# Fitting a minibinder to a TLDc domain

The surface we'll be looking at belongs to a TLDc domain-containing protein from Clupeocephala. It is made mostly of strands, with a patch of aromatic and aliphatic side chains and charged residues at its rim, and a 66-residue minibinder was modelled over it. Every structure here, and every conclusion about binding, came from computation and was never measured.

Here is the target: MASIDSPVLLAIKDMDNQVFGAFSSHPFRVSECCYGTGETFLYTFSPHFSIFRWSGENCYFVKGFLDSLQMGGGGGRFGLWLDADLHQGSSFSCHTFHNVPLLPHHDFTVQELEVWTFEYSKPALV

And here is the starting binder: SIRISNRISAEVIDDILDYRDQVPATVTIDRDTRELTIESDDLDDVKDSLLQLIGKFGIDGLFNRN

The two are predicted to dock like this:
Amino acid sequence: MASIDSPVLLAIKDMDNQVFGAFSSHPFRVSECCYGTGETFLYTFSPHFSIFRWSGENCYFVKGFLDSLQMGGGGGRFGLWLDADLHQGSSFSCHTFHNVPLLPHHDFTVQELEVWTFEYSKPALV
Amino acid sequence: SIRISNRISAEVIDDILDYRDQVPATVTIDRDTRELTIESDDLDDVKDSLLQLIGKFGIDGLFNRN
Repeated sequence: MASIDSPVLLAIKDMDNQVFGAFSSHPFRVSECCYGTGETFLYTFSPHFSIFRWSGENCYFVKGFLDSLQMGGGGGRFGLWLDADLHQGSSFSCHTFHNVPLLPHHDFTVQELEVWTFEYSKPALV
Repeated sequence: SIRISNRISAEVIDDILDYRDQVPATVTIDRDTRELTIESDDLDDVKDSLLQLIGKFGIDGLFNRN
């Protein structure tokens, strides 16, 4: 049974075969306000593996809408944006993570997307 | 301990088991269910191990699409 507060890792492969995503301190949901904690980060494997951790400048970690998901903000752009169909999205630099765009271009089409949920388990040898 | 689990492609099982010494968390696979488990007392080790597997095998190579 996964906790409702279990962290998740989002992994995206776009149609250009580039891999990137995010770690979220909380499951993704539609929300009235931004949520999450400074444990949240963005990552990319393109061109090299990089992690973009919380900058400390704002707390715009995650916000879910009926039609989209947003991670990272400030300056009028999102670190990672996904439409609700999980078909298309975009990535720009943002103040929350001081990231570069996660891809060499801003817009992307999703080829594969997975969400992994972290959970506590009972000890294997009790 | 902290763990993540998911079903993976049967074709990648042996390659993952050969690679598991390269990641900091403990990686096990149940061959009957094809369930991959990554487990450690350190959350960062689990994160790092998952990201290394994704980087090595890709998302579509890691998950079975038959």

The binder's first strand ran alongside target residues W116 to S121, pairing backbones with E119 and S121. Its second helix lay across the target's L9, F23, F41, Y43, F45, F49, W116 and F118, and the following loop reached target K13 and E114. Each variant was made from the working design, meaning the best so far, and compared with it.

## N6D and L51V

N6D with L51V was predicted to make binding much weaker, and no reliable pose emerged. In the binder's first strand, N6 had rested on target W116, while L51 in the helix had met target L9, Y43 and F49. Valine may have been too short for that patch, or aspartate unwelcome beside an aromatic ring. Neither edit was kept.

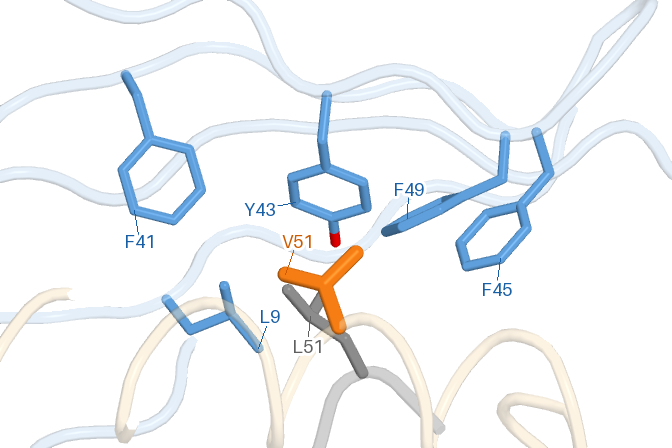
L51V near target L9, F41, Y43, F45 and F49, with the old side chain gray, the new one orange and target residues blue. Here and below, any dashes link polar atoms that lie close in one sampled model; the description keeps to bonds found in a majority of the models.

## E39Q and L51F

For the E39Q and L51F variant, we expected far weaker binding, again without a trustworthy pose. Binder E39, in the third strand, had hydrogen-bonded to target S121, which glutamine could in principle also do. That suggested the bulky ring at binder position 51 was the trouble, though it was never tested alone. The starting design stayed.

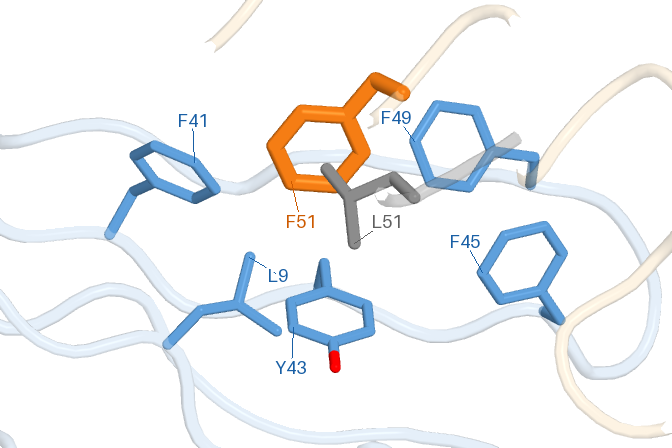
L51F among target L9, F41, Y43, F45 and F49.

## V46I and L62R

V46I with L62R seemed to hurt binding in the model. The larger helix residue still leaned on target F118. In the loop, binder L62 had grazed target W116, and arginine only grazed target E114. Meanwhile the binder lost R65's salt bridge to E114 and I2's contact with F118, which may have outweighed a new contact between its I59 and E114. We moved on without either edit.

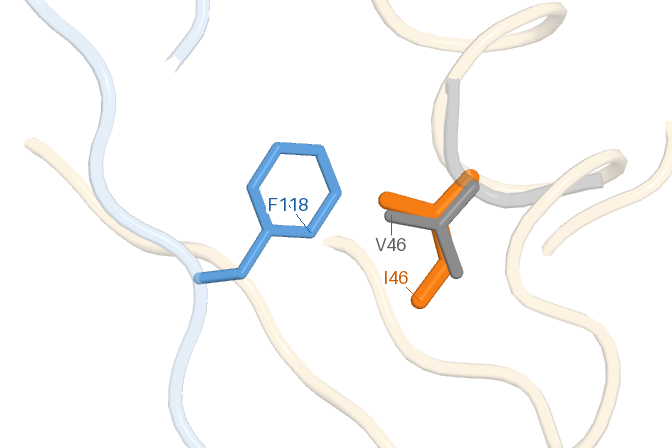
V46I beside target F118.

## R3K and L62Y

The predicted verdict on R3K with L62Y was destabilizing for binding. Lysine preserved the binder strand's backbone pairing with target E119 but lost arginine's side-chain packing there, and the tyrosine in the loop found no lasting partner. With contact apparently given up for nothing, the pair was dropped.

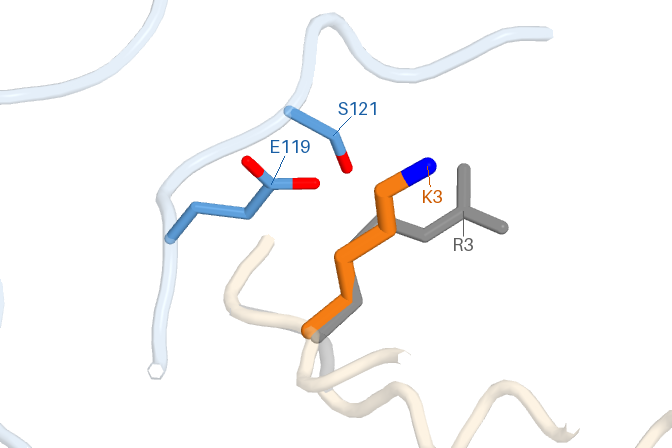
R3K next to target E119 and S121.

## R3Y and K47I

R3Y with K47I made predicted binding stronger. Tyrosine kept the backbone pairing and lay against target S121 as well as E119. In the helix, isoleucine met the same target rings as lysine had, F23, F41 and F118, but without bringing a charge among them. Binder I54 also reached target W116, although binder D60 came near the like-charged target E112. Either edit could plausibly have helped, and both entered the working design.

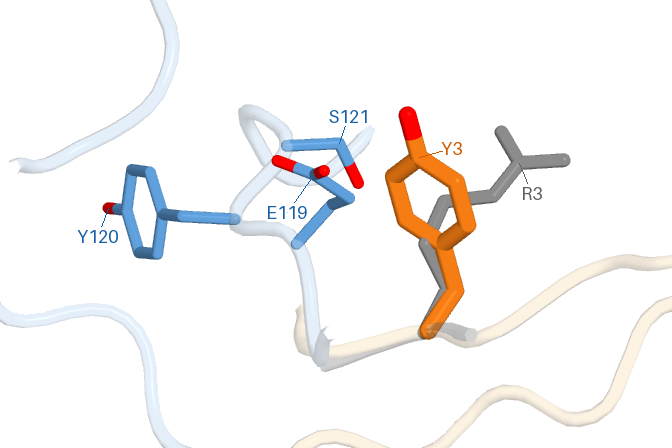
R3Y alongside target E119, Y120 and S121.

## E39I and I54L

We expected the E39I and I54L variant to bind on par with the working design. Binder E39 had by now only brushed target S121, and isoleucine made no stable contact. Leucine at 54 stayed on target F45 and exchanged W116 for A11. Elsewhere, binder L36 picked up W116, while binder D60 lost its salt bridge to target K13. The gains and losses apparently balanced, and the edits were not adopted.

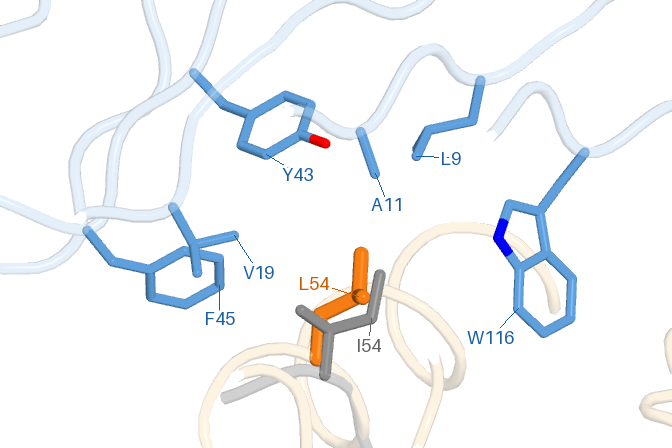
I54L amid target L9, A11, V19, Y43, F45 and W116.

## I47V and L62F

In the prediction, I47V with L62F appeared to hurt binding. Valine still touched target F23, F41 and F118, perhaps filling the space less fully. Phenylalanine gave binder position 62 a contact with target W116, but binder I54 left that ring and binder Y3 left target S121. Notice that a new aromatic contact did not guarantee a better design. Both edits were set aside.

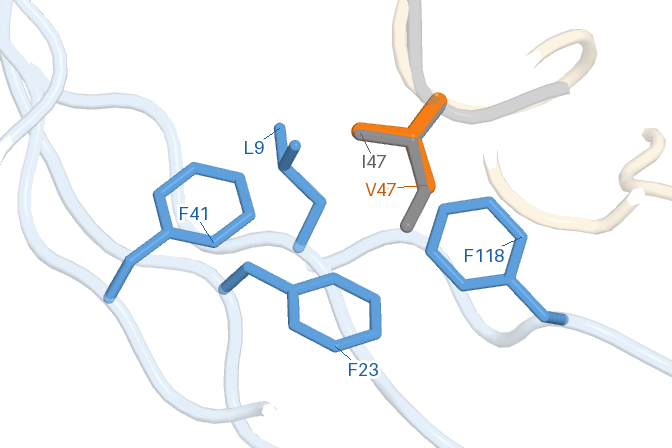
I47V facing target L9, F23, F41 and F118.

## L43E and D60E

L43E with D60E was computed to be destabilizing for binding. Glutamate at helix position 43 still lay on target F118, but it brought a negative charge close to the target's own E39. In the loop, E60 kept the salt bridge to target K13 and no longer sat close to target E112. Repulsion beside an oily patch therefore looked the likelier cause, and the working design stood.

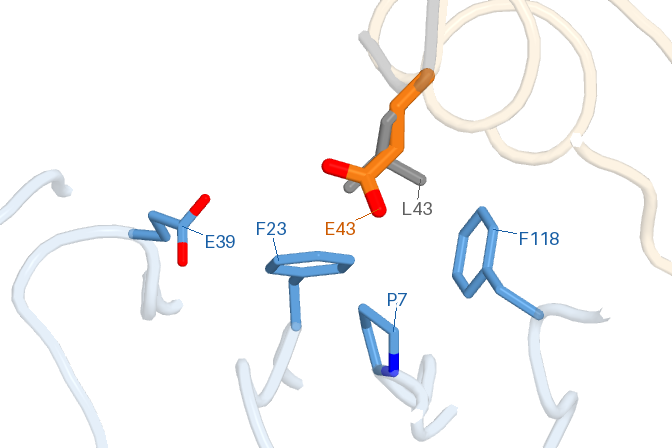
L43E near target P7, F23, E39 and F118.

## Y3K and N6F

Y3K with N6F made modelled binding weaker. Lysine formed a salt bridge with target E119 but gave up tyrosine's contact with S121, and binder S1 lost a hydrogen bond to that serine too. Phenylalanine settled on target W116, which asparagine had only skimmed. These attractive additions apparently did not cover the losses, and neither was retained.

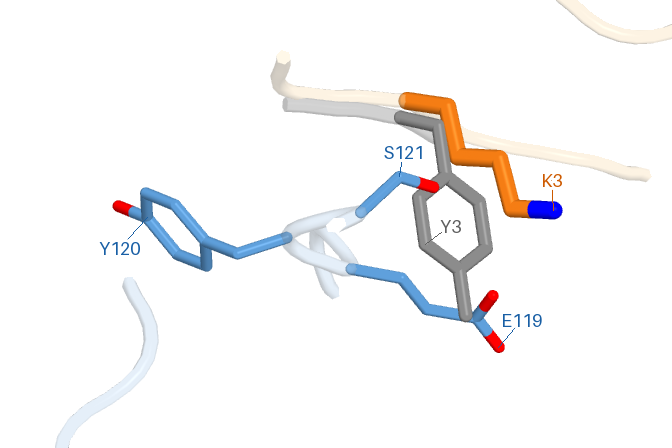
Y3K beside target E119, Y120 and S121.

## Y3K

For Y3K alone, we again expected weaker binding than the working design's. Lysine held the backbone pairing and touched target E119, this time without a salt bridge. The contact with target S121 disappeared, as did binder I54's with target W116. This isolated a preference for tyrosine over lysine, probably because a broad ring covers more of the neighbouring strand. Tyrosine stayed.

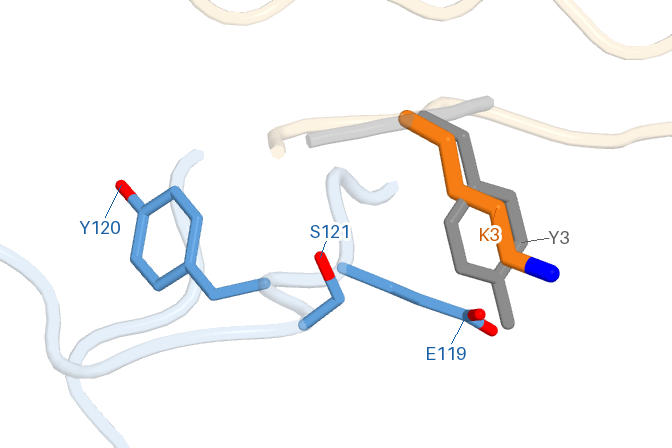
Y3K as a single edit, with target E119, Y120 and S121.

## I2Q and V46A

I2Q with V46A seemed to hurt predicted binding. Both binder residues had rested on target F118. Glutamine left it and only brushed target E119 and Y120, while alanine kept the contact with a smaller side chain. Thinner hydrophobic cover could explain the result, despite a new hydrogen bond from binder N6 to target E114. The pair was discarded.

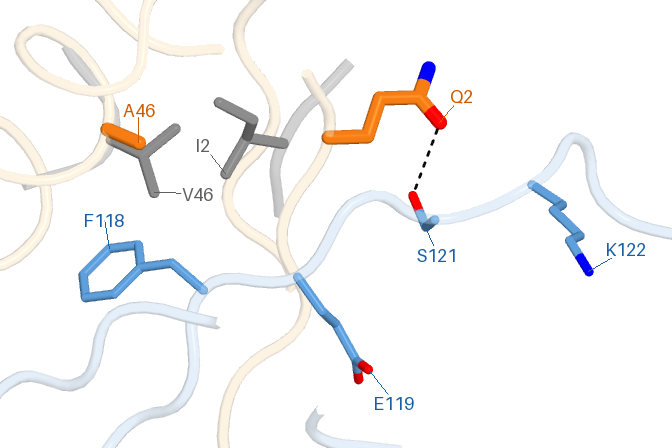
I2Q and V46A near target F118, E119, S121 and K122.

## S1D and G55K

The computed verdict on S1D with G55K was strongly destabilizing for binding. Aspartate preserved the binder strand's backbone pairing with target S121, although the accompanying hydrogen bond now involved backbone. Lysine, in the helix, lay on target F45, which glycine had scarcely reached. These modest changes did not explain so large a drop. The working design was unchanged.

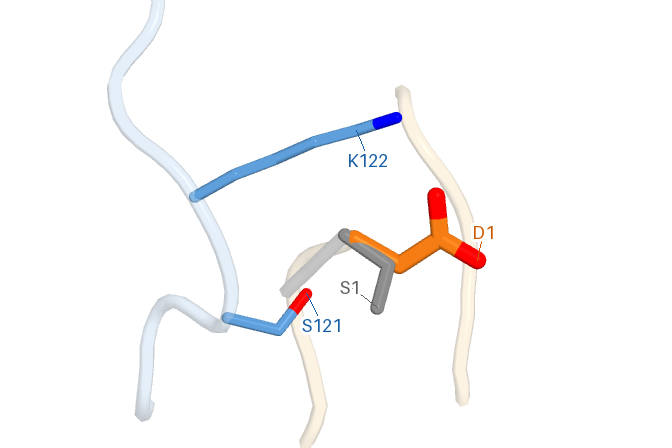
S1D next to target S121 and K122.

## I2L and I54T

I2L with I54T was predicted to make binding far weaker, and the model could not place the binder with confidence. Binder I2 had touched target F118, and binder I54 had bridged target F45 and W116. Since leucine had been tolerated at 54, a small polar threonine in those oily surroundings was a reasonable suspect, though I2L could have contributed. Neither went forward.

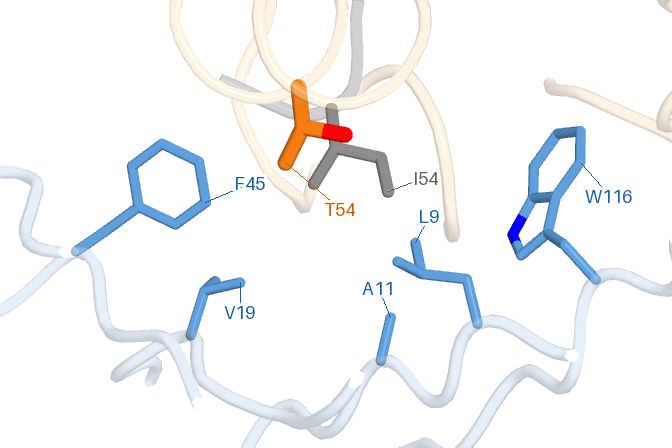
I54T among target L9, A11, V19, F45 and W116.

## I4P

For the I4P variant, we expected much weaker binding. Isoleucine had contacted target W116 and T117, and proline contacted W116 and F118. But proline lacks a backbone NH and fits poorly in a paired strand. Distortion there could explain why binder S1 lost a hydrogen bond to target S121 and binder I54 left both target F45 and W116. Proline was rejected.

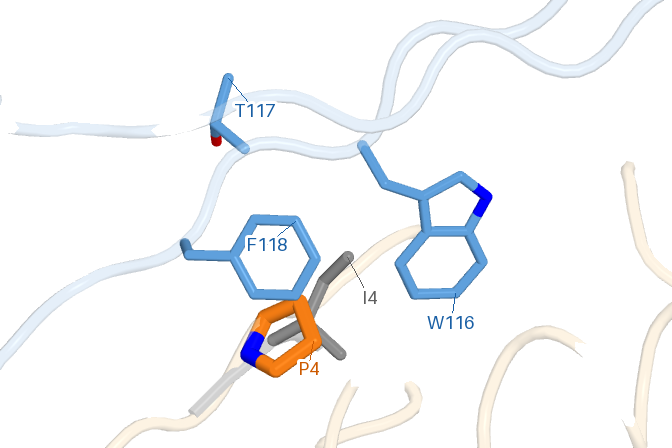
I4P against target W116, T117 and F118.

## I4T and N6Q

I4T with N6Q seemed to help binding in the model. Threonine, which suits strands as isoleucine does, touched target W116 and F118 and added a hydrogen bond to the backbone of T117. Glutamine, longer than asparagine, reached the backbone of target V115 and lay properly against W116. Binder L36 also met W116, while binder I2 and I54 lost aromatic contacts. The new hydrogen bonds plausibly outweighed those losses, and the edits joined the working design together.

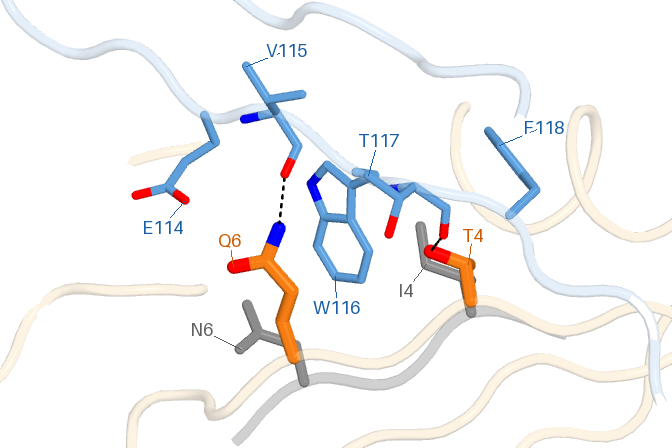
I4T and N6Q along target E114, V115, W116, T117 and F118.

## S1Y and T4L

S1Y with T4L was judged by prediction to be severely destabilizing for binding. Tyrosine kept the strand pairing and spread over target S121, K122 and P123. Leucine still touched target W116 and F118, but had no hydroxyl for the backbone of T117, and binder Q6 lost its bond to target V115 as well. Extra packing apparently could not replace those polar anchors, so neither edit was kept.

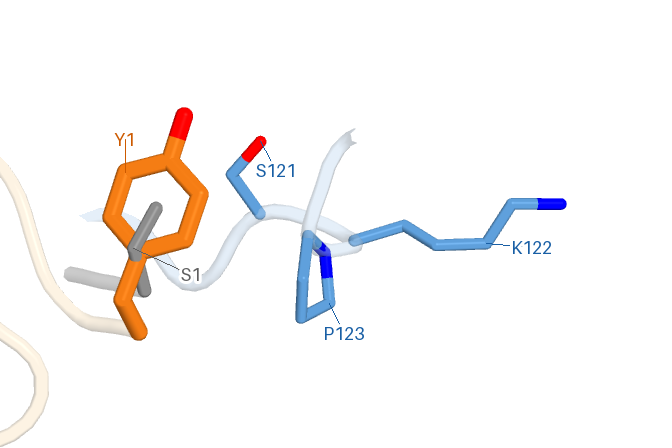
S1Y beside target S121, K122 and P123.

## I59N

I59N made predicted binding stronger. In the binder's loop, isoleucine had touched target A11, I12, K13 and E112, whereas asparagine hydrogen-bonded to the backbone of target N17. Binder G58 gained a backbone hydrogen bond to target K13, and binder F63 settled against A11 and K13. Binder D60 lost both its salt bridge to K13 and its unfavorable closeness to E112. The loop seemed to have found a better seat on this polar rim, and the edit was kept.

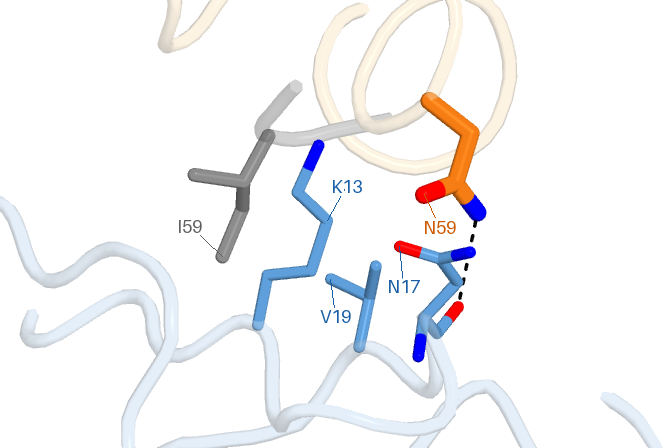
I59N near target K13, N17 and V19, with the old binder laid onto the new pose.

## The resulting design

The best design overall carried R3Y, I4T, N6Q, K47I and I59N. It was predicted to bind far better than the start, with a confidently modelled interface.

Its sequence was: SIYTSQRISAEVIDDILDYRDQVPATVTIDRDTRELTIESDDLDDVIDSLLQLIGKFGNDGLFNRN

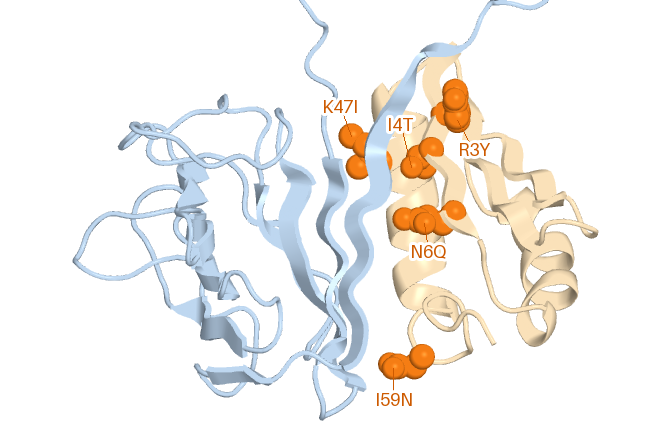
The whole final complex, with the target pale blue, the binder pale orange and side chains that differ from the start as orange spheres.

## What this target wants from a binder

So what did the predictions favor? First, they favored an intact binder strand along target V115 to S121. Tyrosine at binder position 3 was preferred to lysine, and threonine at 4 with glutamine at 6 supplied hydrogen bonds to the target's backbone while covering W116. Serine at 1 and isoleucine at 2 were never bettered.

Second, they favored aliphatic side chains on the helix: binder L43, V46 and I47 around target F118, L50 on target L9 and W116, and L51 against target L9, F41, Y43 and F49. Position 54 accommodated isoleucine or leucine. Third, they favored asparagine at loop position 59, bonding to the backbone of target N17, with binder F63 covering target A11 and K13.

The clearest things to avoid were proline at binder position 4 and lysine at 3. Predicted binding also fell in variants that resized L51, shrank I47, put an acid at 43, made 54 polar or replaced L62, but those edits all came in pairs, so their individual blame remained uncertain.